The target is a PAAR domain-containing protein from Burkholderia contaminans.

Target sequence: MQDIVCEGDMTDHGGVVMQGFANSDLNGRKIAGLGHLVSCPKCKGVFPIAEGSPSYDIDGVPVALHNMKTSCGASLIAGGSHGSVG

Starting nanobody, numbered sequentially along the chain: QVQLVESGGGSVQAGGSLRLSCAASGNVRLLKSMGWFRQGPGKEREGVASIDLRDGSTYYTDSVKGRFTISQDNAKNTIYLQMNSLKPEDTAMYFCAGLLVNVEGGLEPNHYLYWGRGTQVTVSS

A model of the two together, with the target as the first chain:
Amino acid sequence: MQDIVCEGDMTDHGGVVMQGFANSDLNGRKIAGLGHLVSCPKCKGVFPIAEGSPSYDIDGVPVALHNMKTSCGASLIAGGSHGSVG
Amino acid sequence: QVQLVESGGGSVQAGGSLRLSCAASGNVRLLKSMGWFRQGPGKEREGVASIDLRDGSTYYTDSVKGRFTISQDNAKNTIYLQMNSLKPEDTAMYFCAGLLVNVEGGLEPNHYLYWGRGTQVTVSS
């Protein structure tokens, strides 16, 4: 089971997911997906989510799941209150 | 999955012109913006020009304004960079890049997920 990552979730680099699908809502947060931007204090910048679910998308854009990577190599950490896929 | 392929690079004398092309293939409908970036020897990659693929808005770094023009052909999923009045400092590897989200300006390389392999532009004095 892999938890869905949302806007506001953190990374293992201390970063924060800054974007999600505008028309999504999972327990009050927007679902994040491939290409959505994530701040990264370790890498000193903003970087896109570089992986996404092979099975679940919103408007053709894969949804981001726990432990997927940003382009700077950070791992996404889903919060505990989100839904999951799989 | 988006693949980007640049072409049109080469060598030219200062004051000359070149036109670069970047063809996108794969899931191209996911692209919101595309841009041109360049990296000179020993330098960091920098934004040159970007275009919002939906409304056609363009952005340029200051050093190329008035000399370079970005444009698109949506029927061919291709963007272009017309480079006029070329200077030796324009010498660099030029990269095409694709962006899946809306961002202001579109000149920050870290925001881009998809990249071409680059095409070399060399401007001799």
């Amino acid at each position: 089971m892999q938890d869905i990552v949302c806007e506001g979730d953190m990374t293992d680099h201390g970063g924060v997911v800054m974007q999600g699908f505008a028309n999504s809502d999972l327990n009050g947060r927007k679902i994040a997906g491939l290409g959505h931007l994530v701040s990264c204090p370790k890498c000193k910048g903003v970087f896109p989510i570089a992986e996404g679910s092979p099975s679940y998308d919103i408007d053709g854009v894969p949804v981001a799941l726990h432990n997927m990577k940003t382009s700077c190599g950070a791992s996404l950490i889903a919060g505990g209150s989100h839904g999951s896929v799989g | 999955q988006v693949q980007l392929v640049e072409s049109g690079g080469g060598s030219v004398q200062a004051g000359g012109s070149l036109r670069l092309s970047c063809a996108a293939s794969g899931n191209v409908r996911l692209l919101k913006s595309m841009g041109w970036f360049r990296q000179g020897p020993g330098k960091e990659r920098e934004g040159v020009a970007s275009i919002d693929l939906r409304d056609g808005s363009t952005y340029y770094t200051d050093s190329v304004k008035g000399r370079f023009t970005i444009s698109q052909d949506n029927a061919k999923n291709t963007i272009y960079l017309q480079m006029n009045s070329l200077k030796p400092e324009d010498t660099a590897m030029y990269f095409c890049a694709g962006l899946l989200v809306n961002v202001e300006g579109g000149l920050e390389p870290n925001h881009y997920l998809y990249w071409g392999r680059g095409t070399q532009v060399t401007v001799s004095s």

All structures and binding outcomes here are computed predictions, not measurements.

## Design 1: positions 100 and 113

The starting nanobody is the template, and two mutations go into its CDR3 loop: leucine 100 to valine and leucine 113 to isoleucine. Leu100 rests against the target's Leu34 and Gly35, while Leu113 lies on the target's Leu34, Pro48 and Ala50.

The design comes out far behind in the prediction, with no reliable placement on the target. Both replacements stay hydrophobic but branch closer to the backbone than leucine does, so shape may matter here. This pair alone cannot show which mutation is responsible.

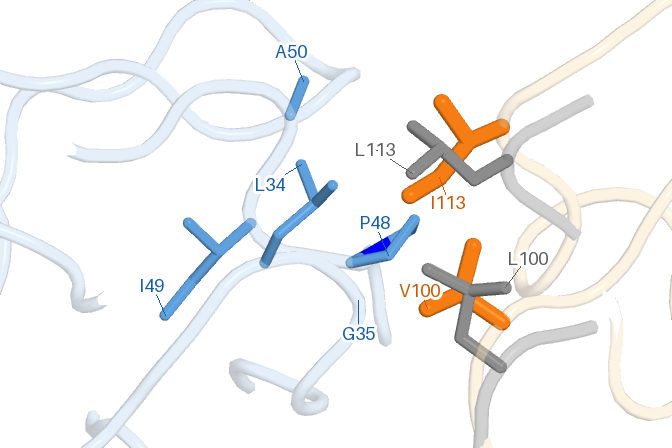
Leucine 100 to valine and leucine 113 to isoleucine, with old side chains in gray, new ones in orange, and target residues including Leu34, Gly35, Pro48 and Ala50 in blue. In every panel, a dashed line is a polar contact in that particular model; the text counts only contacts that most of the models share.

## Design 2: position 110

The mutation is asparagine 110 to lysine, at a CDR3 position that leans on the target's Phe47. It is predicted to impair binding. Lys110 still touches Phe47, but a long, charged side chain probably suits this spot less well than a compact, neutral amide.

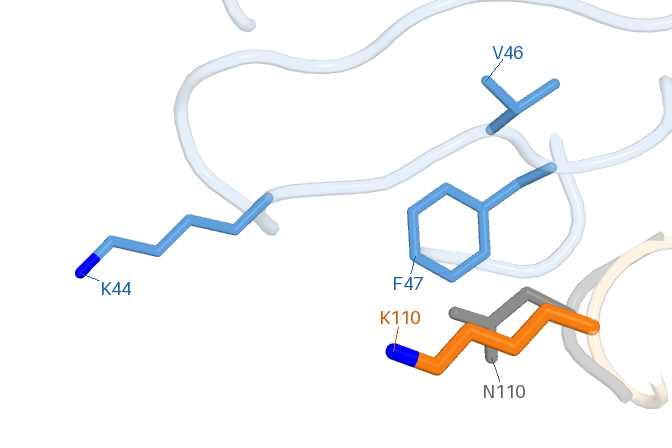
Asparagine 110 to lysine, near the target's Lys44, Val46 and Phe47.

## Design 3: positions 110 and 113

This design combines asparagine 110 to glycine with leucine 113 to threonine. Asn110 covers the target's Phe47, and Leu113 meets the target's Leu34, Pro48 and Ala50.

The modelled interaction gets much weaker, and the complex is too uncertain to read contacts from. Glycine removes a side chain and threonine is shorter and more polar than leucine, so either could cost packing.

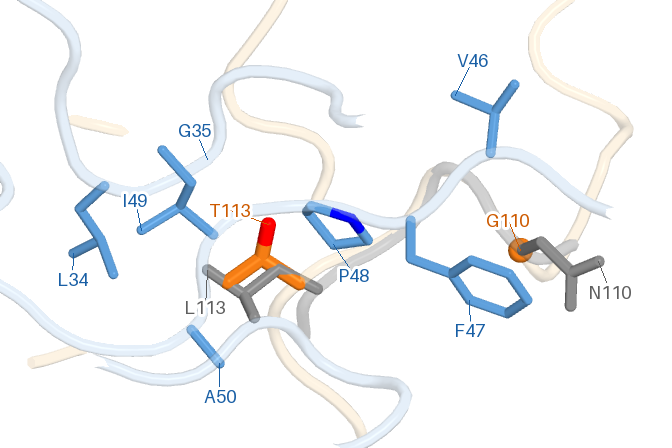
Asparagine 110 to glycine and leucine 113 to threonine, with the target's Leu34, Gly35 and Val46 through Ala50.

## Design 4: position 113

Here leucine 113 to isoleucine appears alone, changing the residue that lies across the target's Leu34, Pro48 and Ala50.

The nanobody is predicted to bind far more weakly. Ile113 keeps Leu34 and Ala50 but loses Pro48. Leucine and isoleucine have the same atoms in a different arrangement, which suggests that this patch needs leucine's forked tip and that hydrophobicity is not enough. This mutation could also account for design 1, leaving the effect of Val100 unknown.

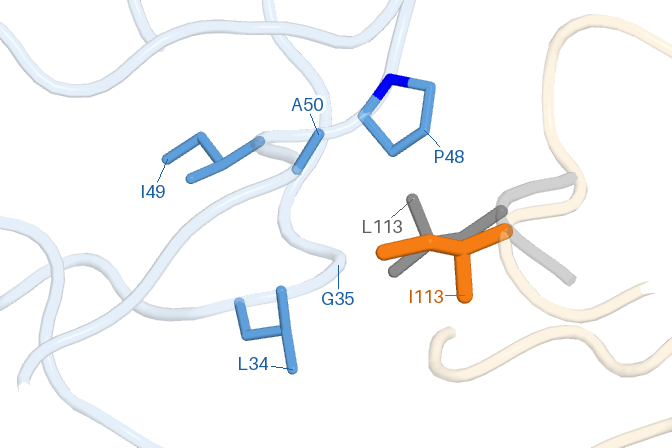
Leucine 113 to isoleucine, beside the target's Leu34, Pro48 and Ala50.

## Design 5: positions 113 and 114

Leucine 113 to alanine is paired with tyrosine 114 to leucine. Leu113 occupies the target patch of Leu34, Pro48 and Ala50, whereas Tyr114 only grazes Leu34.

The pair is predicted to impair binding severely, and no dependable bound arrangement emerges. Alanine is probably too short to span the patch, although the change at 114 may contribute.

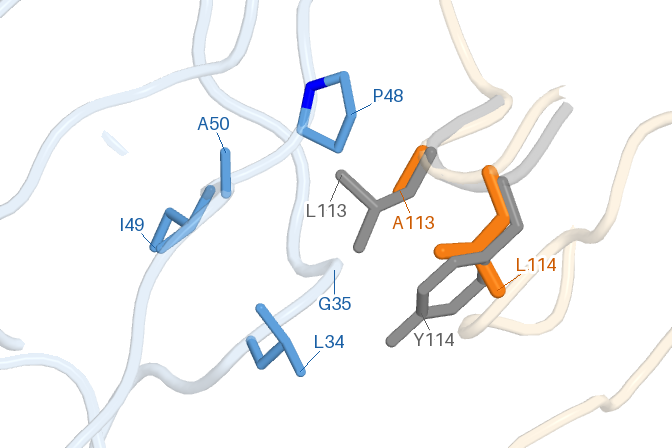
Leucine 113 to alanine and tyrosine 114 to leucine, with the target's Leu34, Pro48 and Ala50.

## Design 6: positions 29 and 110

The mutations are arginine 29 to aspartate in CDR1 and asparagine 110 to phenylalanine. Arg29 makes a hydrogen bond to the backbone of the target's Asp59, and Asn110 touches the target's Phe47.

In the prediction this design falls far behind the template, and its position on the target is unresolved. Aspartate could forfeit the hydrogen bond and put a negative charge near Asp59, but its effect cannot be separated from that of the phenylalanine.

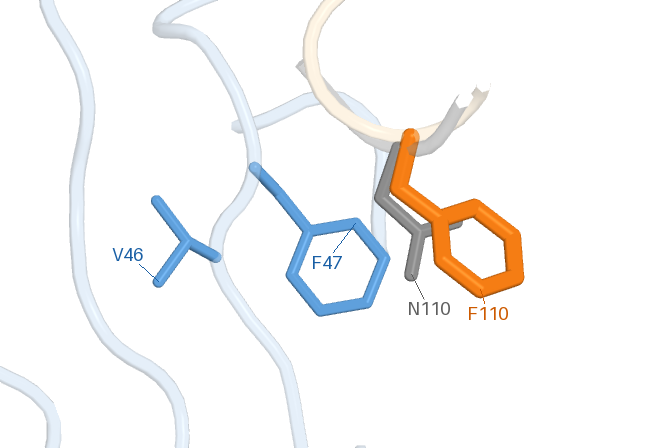
Asparagine 110 to phenylalanine, with the target's Val46 and Phe47.

## Design 7: position 113

Leucine 113 to glutamate puts an acid where the template contacts the target's Leu34, Pro48 and Ala50. Predicted binding is much weaker, with no trustworthy model of the complex. Burying a carboxylate means stripping away its water, and these nonpolar side chains likely offer nothing in return.

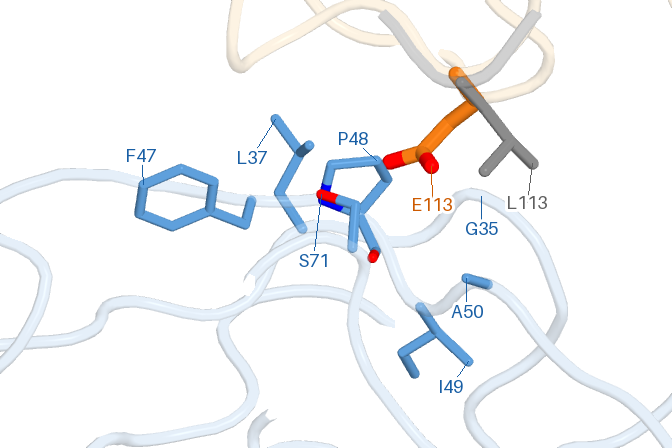
Leucine 113 to glutamate, laid onto the template's pose near the target's Gly35, Leu37, Phe47 through Ala50 and Ser71.

## Design 8: position 110

Asparagine 110 to phenylalanine now comes by itself, replacing the amide that rests on the target's Phe47.

The design comes out far behind in the prediction, although Phe110 still contacts Phe47. Pairing aromatic rings is attractive in principle, but it requires space and a suitable angle. Taken with the lysine result, this suggests that position 110 accommodates larger side chains poorly. It also means design 6 says little about the binder's Arg29.

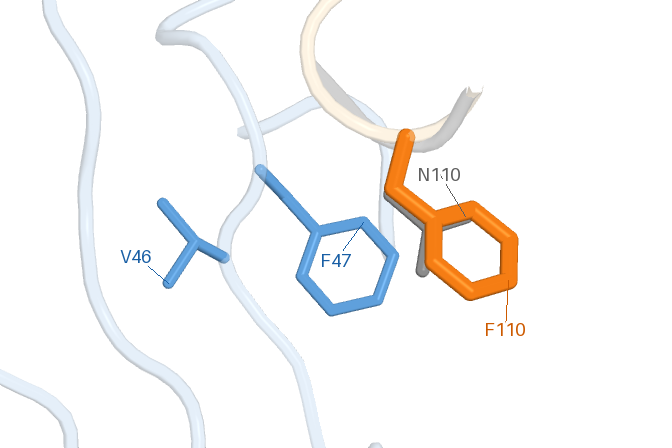
Asparagine 110 to phenylalanine, next to the target's Val46 and Phe47.

## Design 9: positions 112 and 113

Tyrosine 112 to isoleucine accompanies leucine 113 to serine. Tyr112 just brushes the target's Pro48, while Leu113 sits against that proline and the target's Leu34 and Ala50.

The modelled interaction weakens greatly, and the nanobody finds no well-defined placement. A small, polar serine plausibly leaves the hydrophobic patch uncovered, though the share due to Ile112 is unknown.

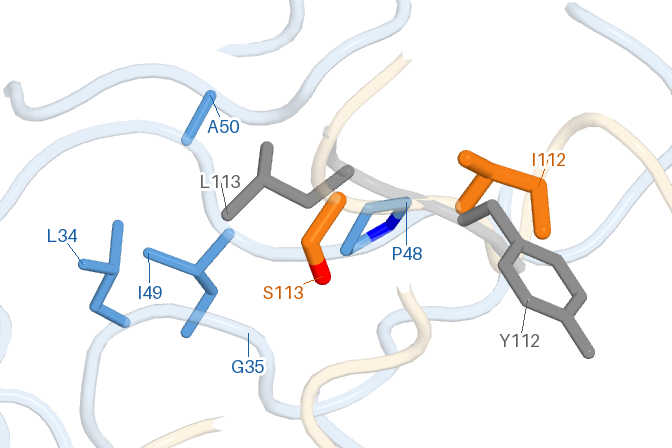
Tyrosine 112 to isoleucine and leucine 113 to serine, laid onto the template's pose by the target's Leu34, Pro48 and Ala50.

## Design 10: position 30

In CDR1, leucine 30 to phenylalanine enlarges the residue touching the target's Val61. The design is predicted to bind more weakly. Phe30 spreads over the target's Asp59, Gly60 and Val61, so lost contacts do not explain the result. The rigid ring may simply fit this loop less comfortably than leucine.

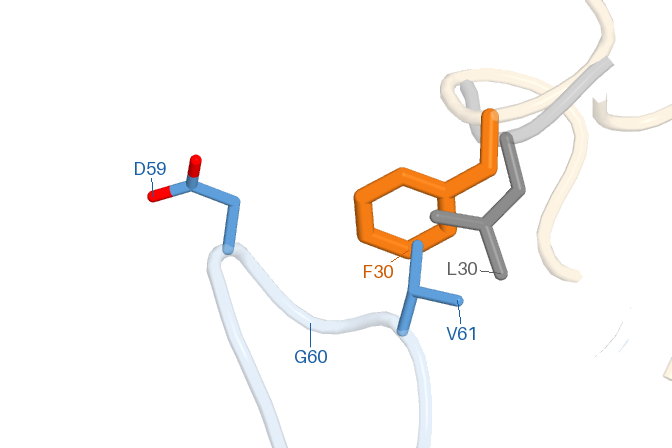
Leucine 30 to phenylalanine, with the target's Asp59, Gly60 and Val61.

## Design 11: position 100

The mutation is leucine 100 to tyrosine, at the position lying over the target's Leu34 and Gly35.

It comes out behind in the prediction. Tyr100 keeps Leu34 and reaches the target's Val61 but leaves Gly35, which the binder's Leu99 now touches. The larger ring seems to rearrange the local packing into a poorer fit.

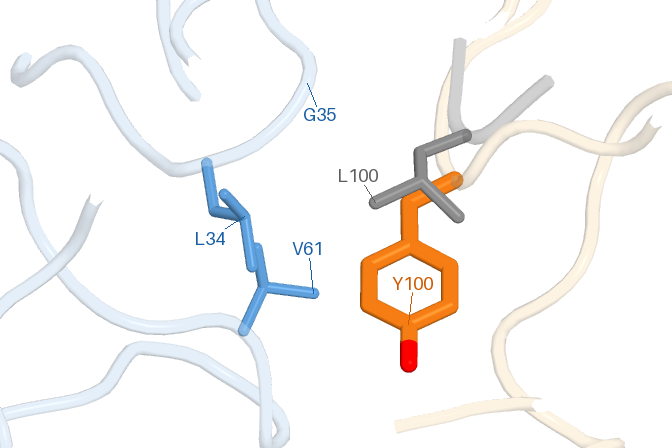
Leucine 100 to tyrosine, among the target's Leu34, Gly35 and Val61.

## Design 12: position 111

Histidine 111 to isoleucine changes the CDR3 residue that sits on Leu37 and Val46, both in strands of the target.

The mutation is predicted to improve binding, and this design becomes the template. Ile111 has the same partners as the histidine, so the gain probably comes from better matched chemistry. Leucine and valine side chains cannot hydrogen bond with histidine's ring nitrogens, whereas isoleucine presents only hydrocarbon to them.

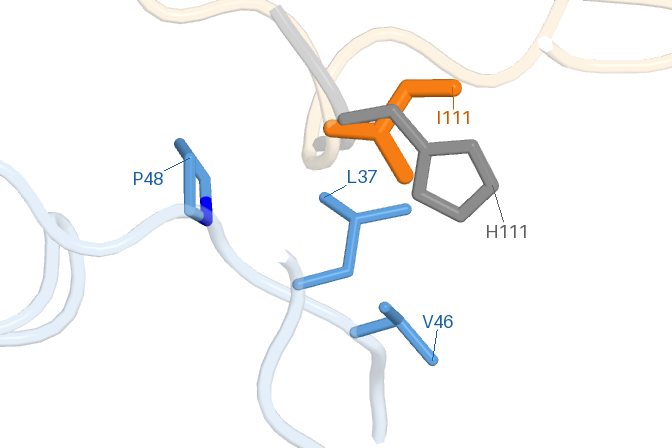
Histidine 111 to isoleucine, with the target's Leu37, Val46 and Pro48.

## Design 13: position 52

Aspartate 52 to arginine reverses a charge in CDR2, at a position with no persistent contact with the target.

The modelled interaction gets stronger, so Arg52 joins Ile111 in the template. The arginine makes no lasting contact either, and the binder's Leu30 loses a contact with the target's Gly60. The contacts do not explain this gain; an indirect effect on loop shape or overall charge is possible.

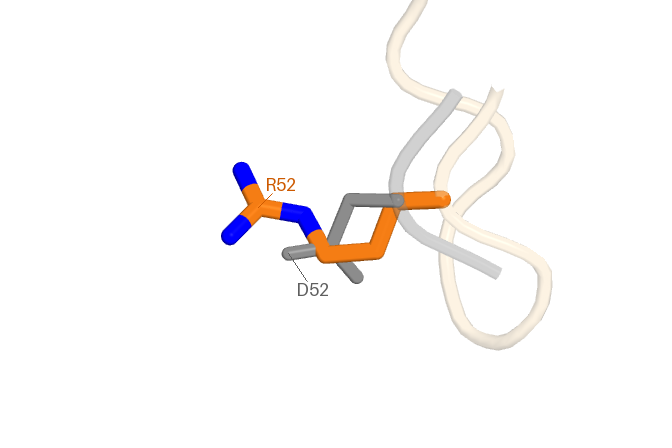
Aspartate 52 to arginine, with no target residue close enough to draw.

## Design 14: positions 100 and 111

Leucine 100 to serine is combined with isoleucine 111 to tryptophan. Leu100 covers the target's Leu34 and Gly35, and Ile111 covers the target's Leu37 and Val46.

This design is predicted to bind far more weakly than the template. Ser100 only skims Leu34 and Gly35, while Trp111 stays on Leu37 and Val46. Lost packing at 100 is a plausible cause, but the bulk of tryptophan could also interfere.

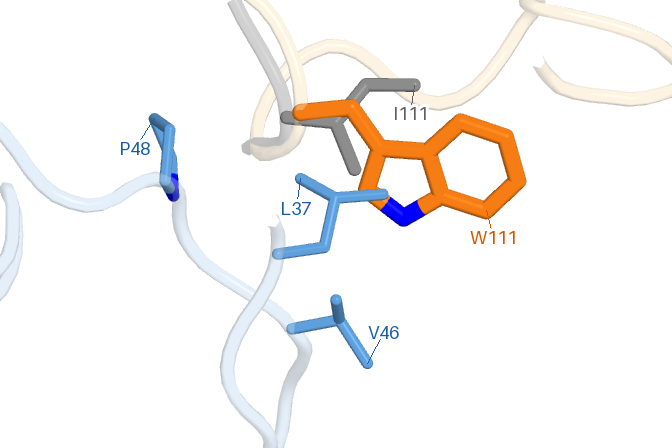
Isoleucine 111 to tryptophan, beside the target's Leu37, Val46 and Pro48.

## Design 15: position 110

Asparagine 110 to phenylalanine is made in the template carrying Arg52 and Ile111, where Asn110 still meets the target's Phe47. The design comes out far behind in the prediction, this time without a credible bound position. The result matches design 8, so the preference for asparagine over this ring appears to hold in both backgrounds.

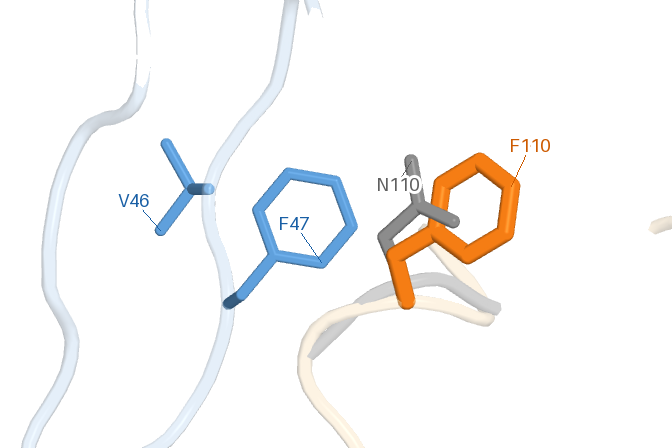
Asparagine 110 to phenylalanine, shown with the target's Val46 and Phe47.

## Design 16: position 30

Leucine 30 to tyrosine replaces the side chain that rests on the target's Val61.

It is predicted to impair binding. Tyr30 lies along the target's Asp59, Gly60 and Val61 and even forms a hydrogen bond to the Asp59 backbone. As with phenylalanine, wider contact brings no benefit, perhaps because fitting an aromatic ring here costs more than the added contacts return.

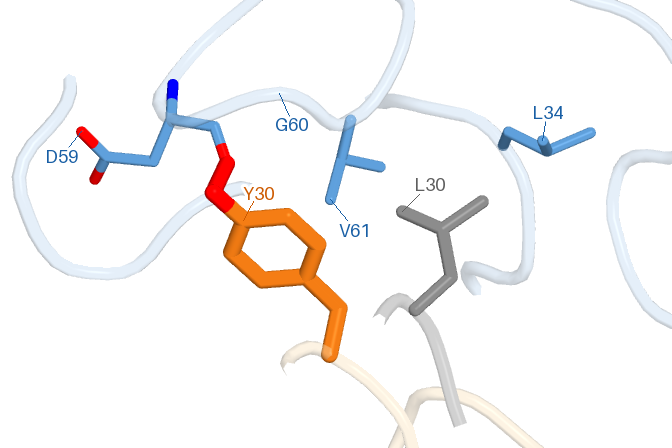
Leucine 30 to tyrosine, with the target's Leu34, Asp59, Gly60 and Val61.

## Design 17: positions 33 and 102

The mutations are serine 33 to isoleucine in CDR1 and asparagine 102 to aspartate in CDR3. Neither original residue touches the target consistently.

The design is predicted to bind more tightly, and both mutations enter the template. The new residues also lack stable target contacts, so the interface offers no direct explanation. They may help hold the loops in shape, but neither can be credited individually.

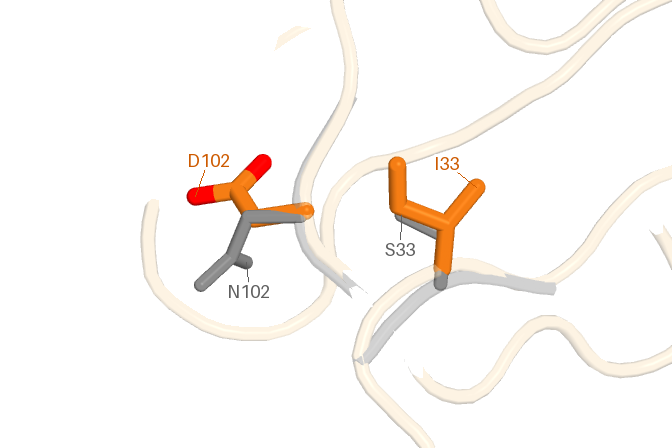
Serine 33 to isoleucine and asparagine 102 to aspartate, with no target residue near enough to show.

## Design 18: position 106

Glycine 106 to serine adds a small side chain at a CDR3 position that has no regular target contact. Predicted binding is about the same, and the template keeps glycine. Ser106 does not engage the target either, and the loop apparently has room for it.

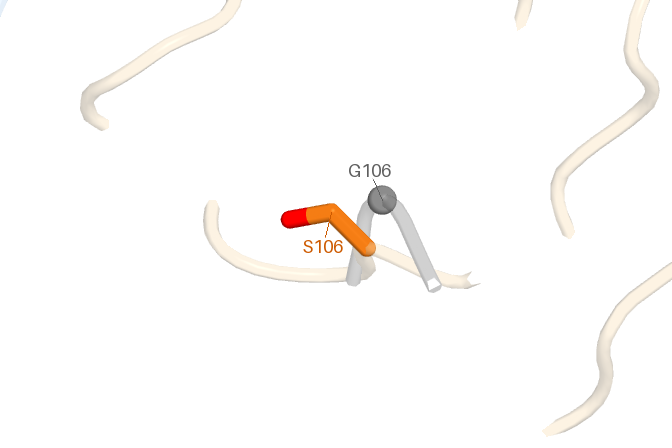
Glycine 106 to serine, with no target residue within drawing range.

## Design 19: positions 111 and 114

Isoleucine 111 to serine comes with tyrosine 114 to asparagine. Ile111 lies against the target's Leu37 and Val46, and Tyr114 makes glancing contact with the target's Leu34.

The modelled interaction gets much weaker, leaving the binding geometry uncertain. Losing hydrophobic cover at 111 would fit the lesson of design 12, although the mutation at 114 may also matter.

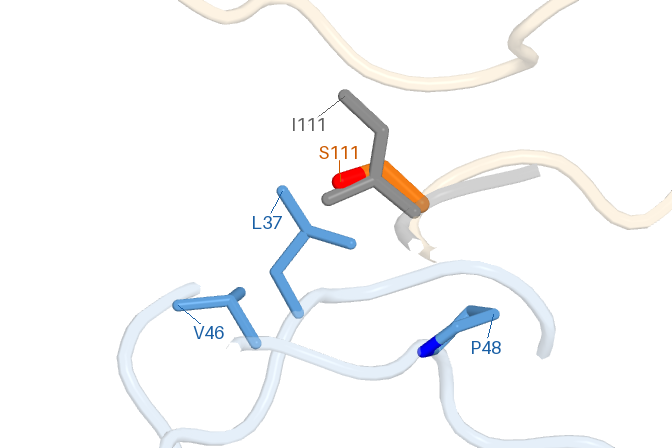
Isoleucine 111 to serine, near the target's Leu37, Val46 and Pro48.

## What the predictions favor

The best design overall is design 17, which comes out far ahead of the starting nanobody in the prediction and has a confidently modelled interface. It carries serine 33 to isoleucine, aspartate 52 to arginine, asparagine 102 to aspartate and histidine 111 to isoleucine.

Final sequence: QVQLVESGGGSVQAGGSLRLSCAASGNVRLLKIMGWFRQGPGKEREGVASIRLRDGSTYYTDSVKGRFTISQDNAKNTIYLQMNSLKPEDTAMYFCAGLLVDVEGGLEPNIYLYWGRGTQVTVSS

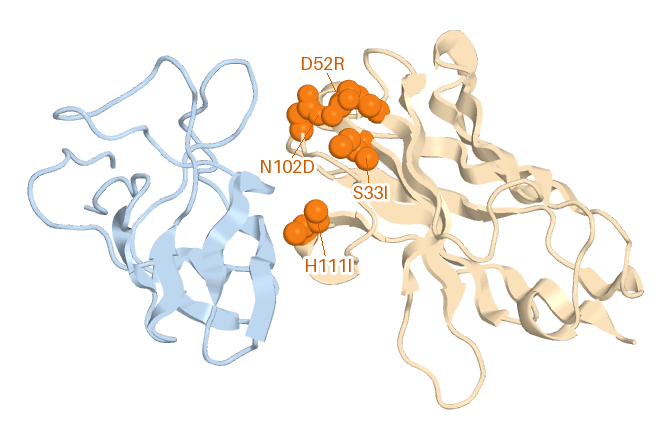
The whole final complex, with the target in pale blue, the binder in pale orange and the side chains that differ from the start as orange spheres.

The predictions favor a binder whose CDR3 lays medium-sized aliphatic side chains over the target's hydrophobic strands and adjoining loops. Position 113 wants leucine against the target's Leu34, Pro48 and Ala50, where even isoleucine is a poor substitute. Position 111 does better with isoleucine than histidine on the target's Leu37 and Val46, and position 100 prefers leucine to tyrosine over the target's Leu34 and Gly35. The binder's Val101 contacts the target's Gln19, His36 and Leu37, but it is never varied, so its preferences are unknown.

Alongside these, the predictions favor compact Asn110 on the target's Phe47 and Leu30 on the target's Val61. The binder's Arg52, and its Ile33 and Asp102 taken as a pair, are predicted to help without steady target contacts, so positions outside the interface deserve attention too.

The changes to avoid, on this evidence, are aromatic rings at 30, 100 and 110, lysine at 110, and a charge or altered branching at 113. Small polar residues at 100, 111 and 113 also look unfavorable, though they appear only in paired mutations. On this surface, modelled binding seems to depend more on how well a side chain fits than on how much of the target it reaches.